Client: What is the target, and where is its site?

Consultant: It is a DUF2384 domain-containing protein from a Gemmatimonadota bacterium, possibly just one domain of it. The site spans helices and loops in the latter half of the chain. All structures and binding outcomes here are computed, and none is measured in an assay.

Client: The target sequence is: MTIATTAPLGETAQILGVRYRLHNGFDLIEMSNRGIARSELIKLAEYLAISPGQLIRLLPISERTVQRHGDAKPFSRAVSEQVIQIASVAARGVAVFEDRDHFLYWLKQPCVALGNKVPLELLNSRFGADIVLNELGRIEHGVFA

The starting 69-residue minibinder is: MELIVRLDDDYFVRLEIENGSVKLRSASPGVRVIYAQATPQGDRYRVEVIFRVNGKTKKIVDVEVKREQ

The two are predicted to dock like this:
């Protein structure tokens, strides 16, 4: 998992709807070990304006397993890390685009710079998330000059 | 290949397309380009520009920019 030192941790926490503060990358490690619950997964899907099923397809867990999962029971570390990673990418992307709706448009459309892949669909792995973060960095630093 | 994309009556951007990437060559004063993409569609490009002007972020899509032959 790539935890950028410039990641907007407060926004990541807000996207997930968690009540505790995130001060640094060690807090993200602790959050992943404690695990996220169904409510954080749903809040992330709502933030991205996608269905829970669309979000679950990016995670190492089946939709059936999520449906059977207790509401307050934390997901595994692997699932929790992936959810947190996606939220962190979203926080970074909104900061770069300075507008949530325009970032979400970019996220959901084929991106020529990424070989016409849809950035959202790359978030199913750490490697794909790193690719998306790298492109956001290029966008932020004026890839156009 | 160079493209001129009119954002509206008063603003434009000059883009260069090279091997699938888009470079900003210039923009009207007061325009800050956040993102631009040109997707080939037959003999044309579908050009998307996200830009900031007068404190607001806007998007434009222009699908009839002819490709260089």
């Amino acid at each position: 998992m790539t935890i950028a030192t410039t990641a907007p941790l407060g926004e990541t926490a807000q996207i997930l709807g968690v009540r505790y503060r995130l001060h640094n990358g060690f807090d993200l490690i602790e959050m992943s070990n404690r695990g996220i619950a169904r409510s954080e997964l749903i809040k992330l899907a709502e933030y991205l304006a996608i269905s829970p099923g669309q979000l679950i397809r990016l995670l190492p867990i089946s939709e059936r397993t999520v449906q059977r999962h207790g509401d307050a029971k934390p997901f595994s570390r692997a699932v929790s890390e992936q959810v947190i990673q996606i939220a962190s990418v979203a926080a970074r992307g909104v900061a770069v685009f300075e507008d949530r709706d325009h970032f979400l448009y970019w996220l959901k459309q084929p991106c020529v710079a990424l070989g016409n892949k849809v950035p959202l669909e790359l978030l199913n792995s750490r490697f794909g998330a790193d690719i998306v973060l790298n492109e956001l960095g290029r966008i932020e630093h004026g890839v156009f000059a | 290949m160079e493209l001129i994309v009119r954002l509206d009556d008063d603003y434009f951007v000059r883009l260069e397309i090279e091997n699938g990437s888009v470079k900003l060559r210039s923009a009207s004063p007061g325009v800050r380009v956040i993102y631009a993409q040109a997707t080939p569609q037959g003999d044309r490009y579908r050009v998307e520009v996200i830009f900031r002007v007068n404190g607001k972020t806007k998007k434009i899509v222009d699908v009839e920019v002819k490709r260089e032959q």

Would you expect the binder mutations p.Tyr35Asp and p.Thr57Trp to destabilise the complex?

Consultant: Yes, it is predicted to be less stable. Position 35 lies in strand 4 and position 57 in a loop. Neither version docks convincingly, so contacts cannot explain the drop. The starting sequence remains the parent, the best design so far, on which the next is built.

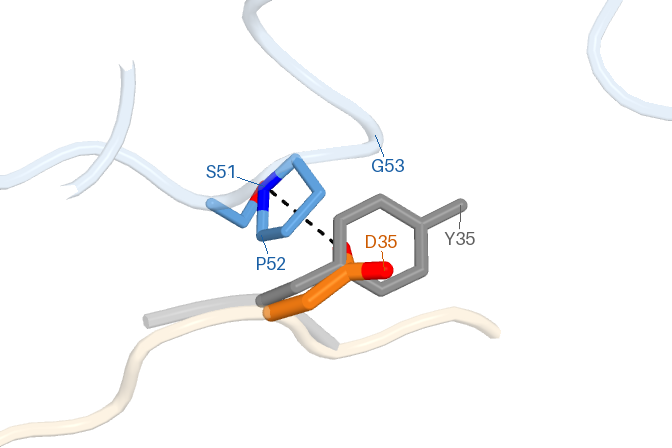
The p.Tyr35Asp site with target Ser51, Pro52 and Gly53, the old binder overlaid on the new pose (old side chain gray, new orange, target blue). Each close-up shows one of several predicted models, with close polar atoms joined by dashes; only those that persist from model to model count as bonds in the text.

Client: Does p.Ala36Asp strengthen, weaken or preserve binding?

Consultant: It weakens it, by this estimate. Aspartate generally suits strands poorly, which may matter in strand 4, but there is still no reliable pose to interpret.

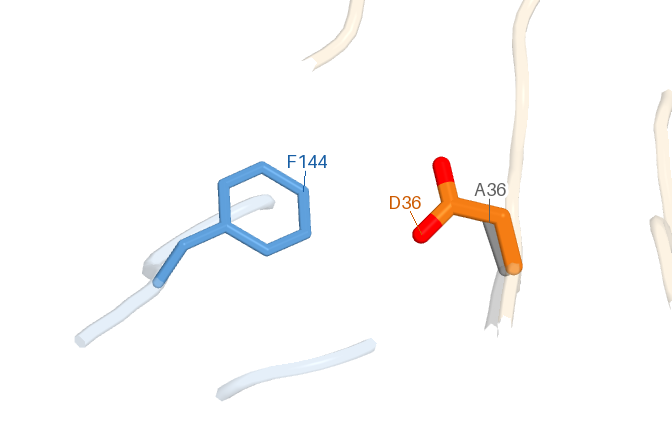
The p.Ala36Asp site with target Phe144.

Client: What verdict would you give p.Ile34Leu, p.Ala36Val, p.Glu48Asp and p.Ile50Leu together?

Consultant: Unfavourable; predicted binding goes down. These conservative mutations in strands 4 and 5 leave the binder's placement uncertain, and none can be blamed individually.

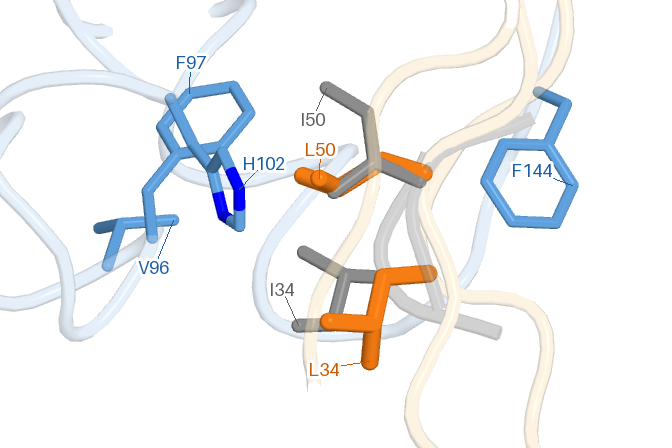
The p.Ile50Leu and p.Ile34Leu sites with target Val96, Phe97, His102 and Phe144.

Client: And p.Glu48Met: tighter, looser or the same?

Consultant: Far tighter, in the prediction. A well-defined pose appears, with binder Met48 in strand 5 resting against target Tyr105. A flexible, nonpolar side chain plausibly suits that ring better than a charged carboxylate does. This design becomes the parent.

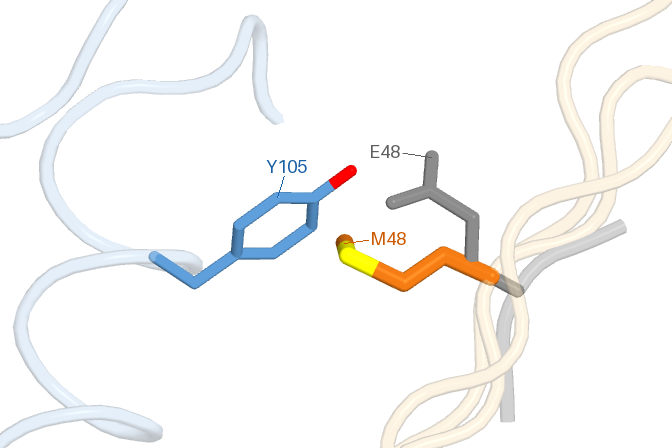
The p.Glu48Met site with target Tyr105.

Client: Would a design with p.Gly20Ser, p.Met48Gln, p.Lys59Glu and p.Asp62Ala be preferred over the parent?

Consultant: No, the parent is predicted to bind far better. The pose becomes uncertain again. In the parent, binder Met48 and Asp62 both lie against target Tyr105, with Asp62 also hydrogen bonding to it, while Gly20 and Lys59 only graze the target. Putting polar glutamine at 48 is a plausible cause, though not an isolated one.

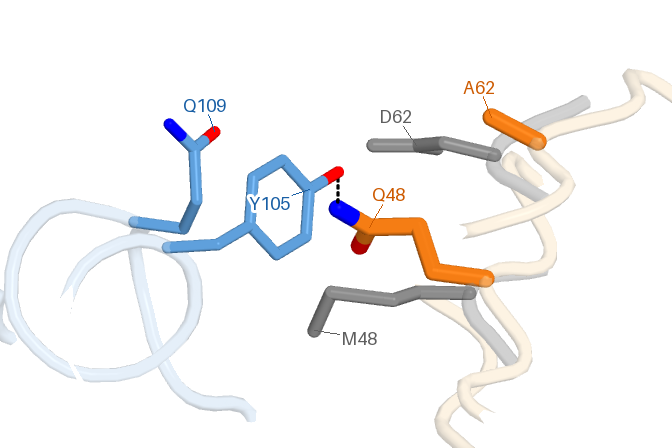
The p.Met48Gln and p.Asp62Ala sites with target Tyr105 and Gln109.

Client: Do p.Gln37His and p.Ile50Asp disrupt association?

Consultant: Yes, predicted association is severely disrupted, and no dependable pose remains. The parent's Gln37, in strand 4, hydrogen bonds to the backbone of target Pro110 and Val112. Its Ile50, in strand 5, sits against target Phe97 and His102. Histidine may miss those bonds, and aspartate would put charge against an aromatic surface; either could account for the loss.

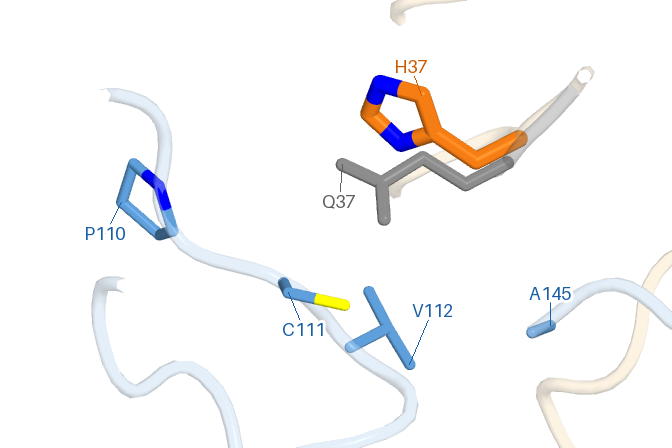
The p.Gln37His site with target Pro110, Cys111, Val112 and Ala145.

Client: Would you expect p.Thr39Leu and p.Ile60Leu to destabilise the complex?

Consultant: No, the model suggests it is stabilised. In strand 4, binder Thr39 contacts only target Val112, whereas Leu39 also reaches Pro110 and Asn116. In strand 6, Leu60 keeps isoleucine's contacts with target His102 and Tyr105. Elsewhere, binder Arg46 gains a hydrogen bond to Tyr105 and Lys58 leaves His102. Wider nonpolar coverage by Leu39 may help, though the mutations are not separated. Both carry forward.

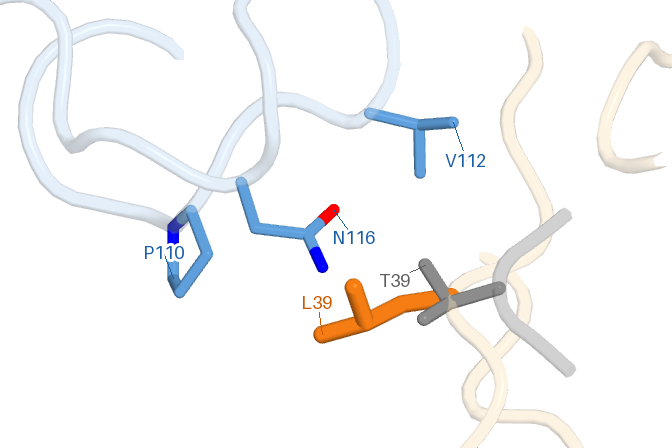
The p.Thr39Leu site with target Pro110, Val112 and Asn116.

Client: What is your best estimate for p.Tyr35Trp with p.Lys59Tyr?

Consultant: Binding is roughly preserved, by this estimate. Binder Trp35 keeps tyrosine's packing with target Phe97, Trp106 and Ile139, but gives up the Phe144 contact and a hydrogen bond to Trp106. Position 59, in strand 6, skims target His102 either way. Some contacts with target Asn116 and Tyr105 also fade. The hydrophobic patch seems to accept either ring at 35, and the parent stays.

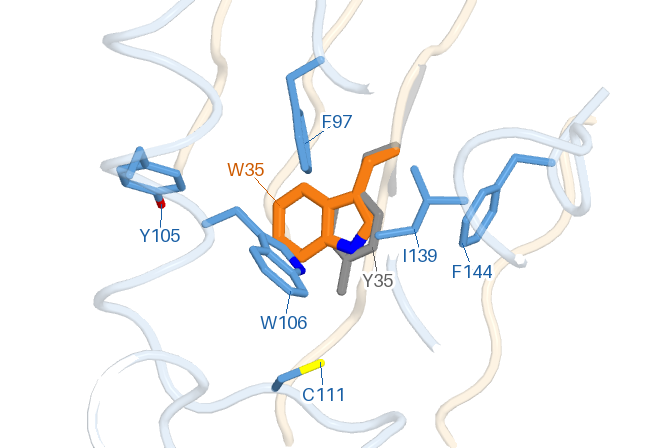
The p.Tyr35Trp site with target Phe97, Trp106, Ile139 and Phe144.

Client: What is your verdict on p.Lys58Ile with p.Leu60Met?

Consultant: Unfavourable; computed binding falls. The binder's loop residue Lys58 hydrogen bonds to the backbone of target Glu98 and leans on Asp99. Ile58 trades that bond for packing across Glu98, Asp99 and His102. Met60 keeps leucine's partners, while binder Leu39 loses target Asn116. These contacts do not clearly explain the decline.

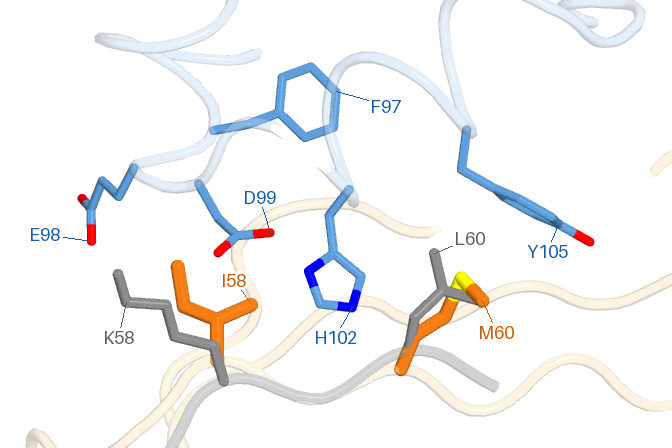
The p.Lys58Ile and p.Leu60Met sites with target Glu98, Asp99, His102 and Tyr105.

Client: Is p.Lys58Val alone tighter, looser or the same?

Consultant: About the same, as modelled, so the parent stands. Valine makes the same trade as isoleucine, and Leu39 again loses target Asn116. Lysine's hydrogen bond therefore looks replaceable, and the previous decline may instead reflect Met60 or isoleucine's extra bulk.

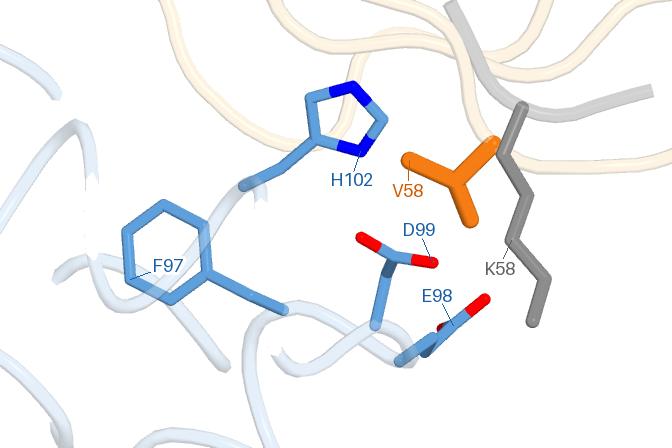
The p.Lys58Val site with target Glu98, Asp99 and His102.

Client: Would p.Tyr35Trp, p.Arg46Gln, p.Arg52Lys and p.Lys58Val together be preferred over the parent?

Consultant: Yes, this design is predicted to bind better. Binder Trp35 and Val58 pack as in their earlier designs. In strand 5, Gln46 gives up arginine's hydrogen bonds to target Tyr105 and Gln109, while Lys52 keeps the salt bridge to target Glu98 without arginine's packing. Binder Leu39, Leu60 and Asp62 also shed some packing. The contacts do not explain the gain, and no single mutation earns the credit. All four enter the new parent.

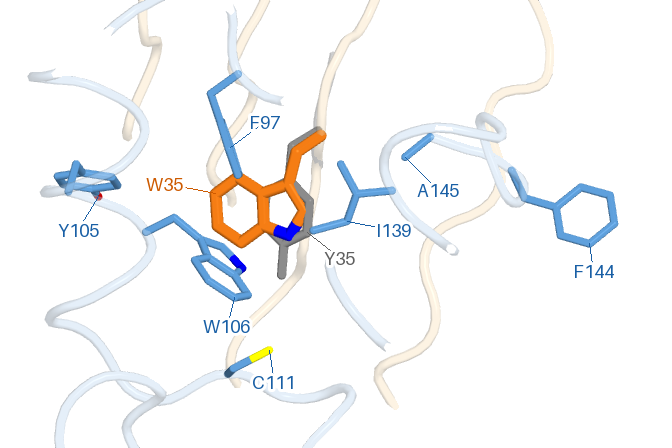
The p.Tyr35Trp site with target Phe97, Trp106, Ile139 and Phe144.

Client: Do p.Lys59Tyr and p.Glu64Leu disrupt association?

Consultant: Yes, it is predicted to weaken. Both are in strand 6, where position 59 still just brushes target His102 and position 64 has no lasting contact before or after. The interface offers no clear reason.

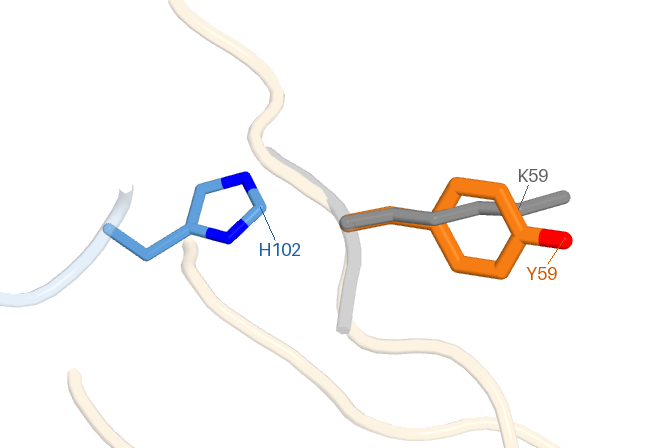
The p.Lys59Tyr site with target His102.

Client: Would you expect p.Lys59Tyr by itself to destabilise the complex?

Consultant: Yes, it is likely destabilised, so this mutation is enough to lower predicted binding in this parent. Its marginal contact with target His102 is unchanged. Losing a positive charge near target Glu98 and Asp99 might matter, but that is speculative, and the earlier pairing with p.Tyr35Trp was neutral.

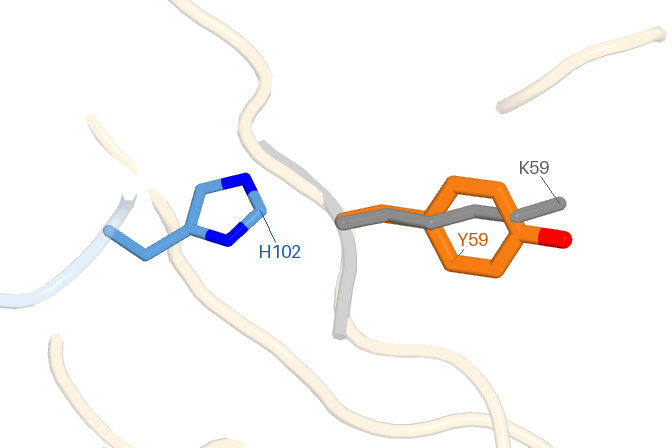
The p.Lys59Tyr site with target His102.

Client: Do p.Leu24Ser and p.Met48Pro strengthen, weaken or preserve binding?

Consultant: They roughly preserve it, by this estimate. In strand 3, Ser24 loses leucine's faint contact with target Phe144. Binder Pro48 still meets target Tyr105, and Trp35 now joins it. This suggests that position 48 needs nonpolar contact more than methionine specifically. The parent is retained.

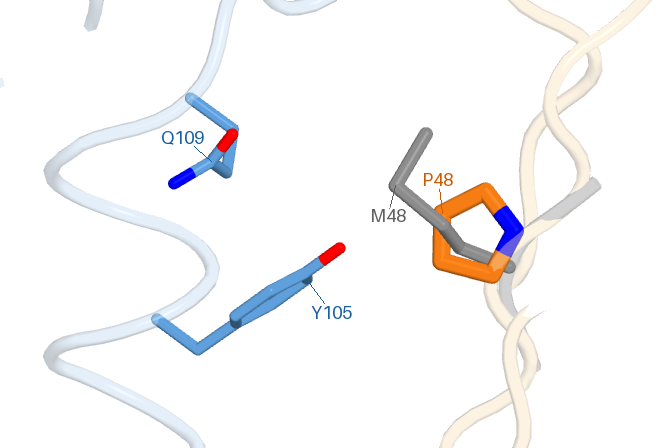
The p.Met48Pro site with target Tyr105 and Gln109.

Client: What verdict would you give p.Gly20Val, p.Leu24Trp, p.Gln46Trp and p.Leu60Trp?

Consultant: Strongly unfavourable; predicted binding drops a long way. Yet several contacts grow: binder Val20, in a loop, presses on target Val112, Trp24 on Phe144, and Trp60 on Asp101 and His102 as well as Tyr105. Binder Trp46 only grazes Tyr105, and Val58 loses target Glu98. The added bulk may strain the fit, or the loop may need its glycine.

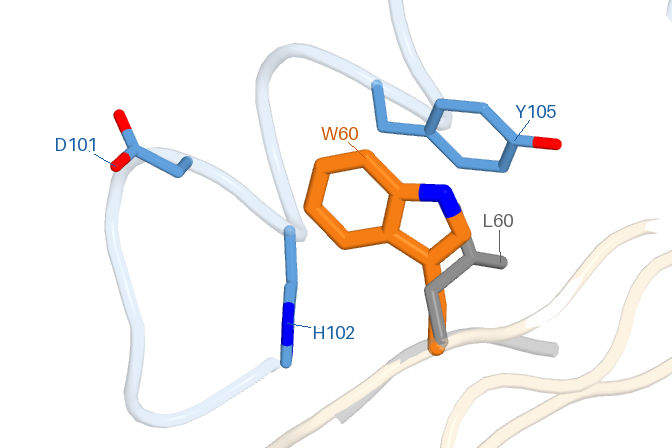
The p.Leu60Trp site with target Asp101, His102 and Tyr105.

Client: Tighter, looser or the same for p.Lys23Glu with p.Asp62Ser?

Consultant: Much the same, in the model. In strand 3, Glu23 loses lysine's slight contact with target Phe144, and in strand 6, Ser62 loses aspartate's hydrogen bond to target Tyr105. Neither interaction appears essential, and the parent is kept.

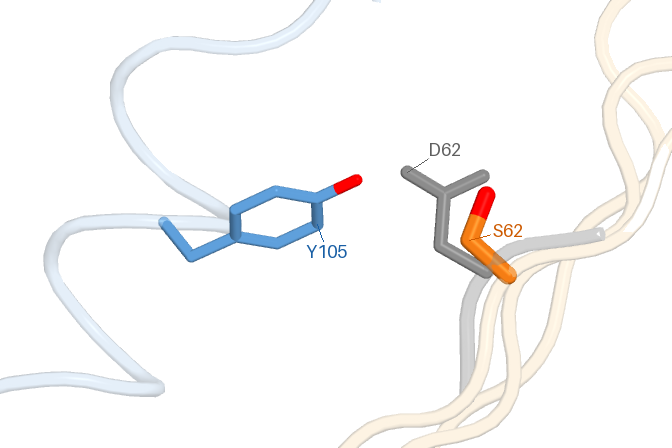
The p.Asp62Ser site with target Tyr105.

Client: Would p.Tyr11Pro with p.Lys59Tyr be preferred over the parent?

Consultant: No, the parent is expected to bind better. Position 11, in strand 2, has no persistent target contact either way. Binder Tyr59 again skims target His102, and Leu60 regains contact with that residue. Proline could disturb the strand, but p.Lys59Tyr is already unfavourable alone.

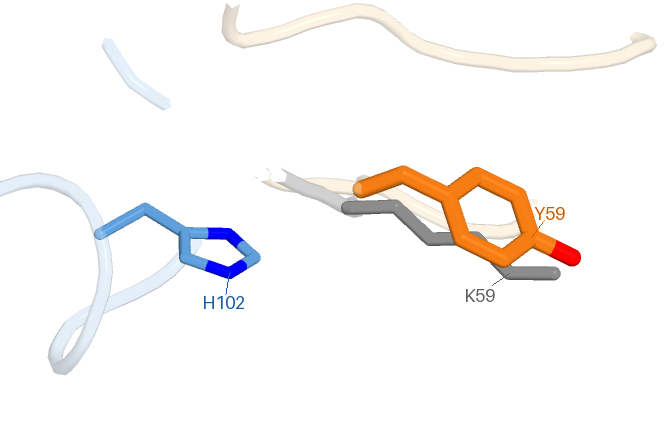
The p.Lys59Tyr site with target His102.

Client: Which design is best overall?

Consultant: The one carrying p.Tyr35Trp, p.Thr39Leu, p.Arg46Gln, p.Glu48Met, p.Arg52Lys, p.Lys58Val and p.Ile60Leu. It is predicted to bind far better than the start, with a confidently modelled interface.

Its sequence is: MELIVRLDDDYFVRLEIENGSVKLRSASPGVRVIWAQALPQGDRYQVMVIFKVNGKTVKLVDVEVKREQ

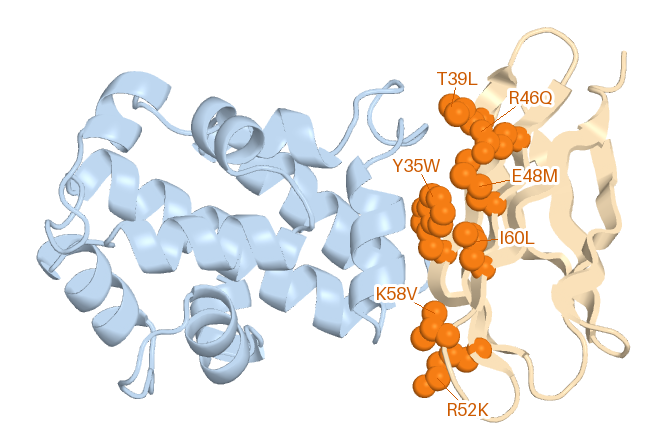
The whole final complex, with the target pale blue, the binder pale orange and side chains that differ from the start as orange spheres.

Client: What does this target want from a binder?

Consultant: The predictions favour a largely nonpolar sheet face over its aromatic residues. The clearest evidence is for a nonpolar side chain at binder position 48, against target Tyr105. Binder Ile34 and Ile50 cover target Phe97, and tyrosine or tryptophan at 35 meets Phe97, Trp106 and Ile139. Moderate aliphatic side chains complete the face: binder Leu39 on target Pro110 and Val112, Leu60 on Tyr105, and Val58 beside His102.

Among polar contacts, the best design has binder Gln37 bonding to the backbone of target Pro110 and Val112, and binder Arg32 and Lys52 forming salt bridges with target Glu98, though none is tested alone. The hydrogen bonds from binder positions 46, 58 and 62 appear dispensable.

The predictions argue against acidic residues at 48 and tyrosine at 59 in the best design. Less certainly, since these come in combinations, they disfavour glutamine at 48, histidine at 37, aspartate at 50, and several bulky residues added around the rim at once.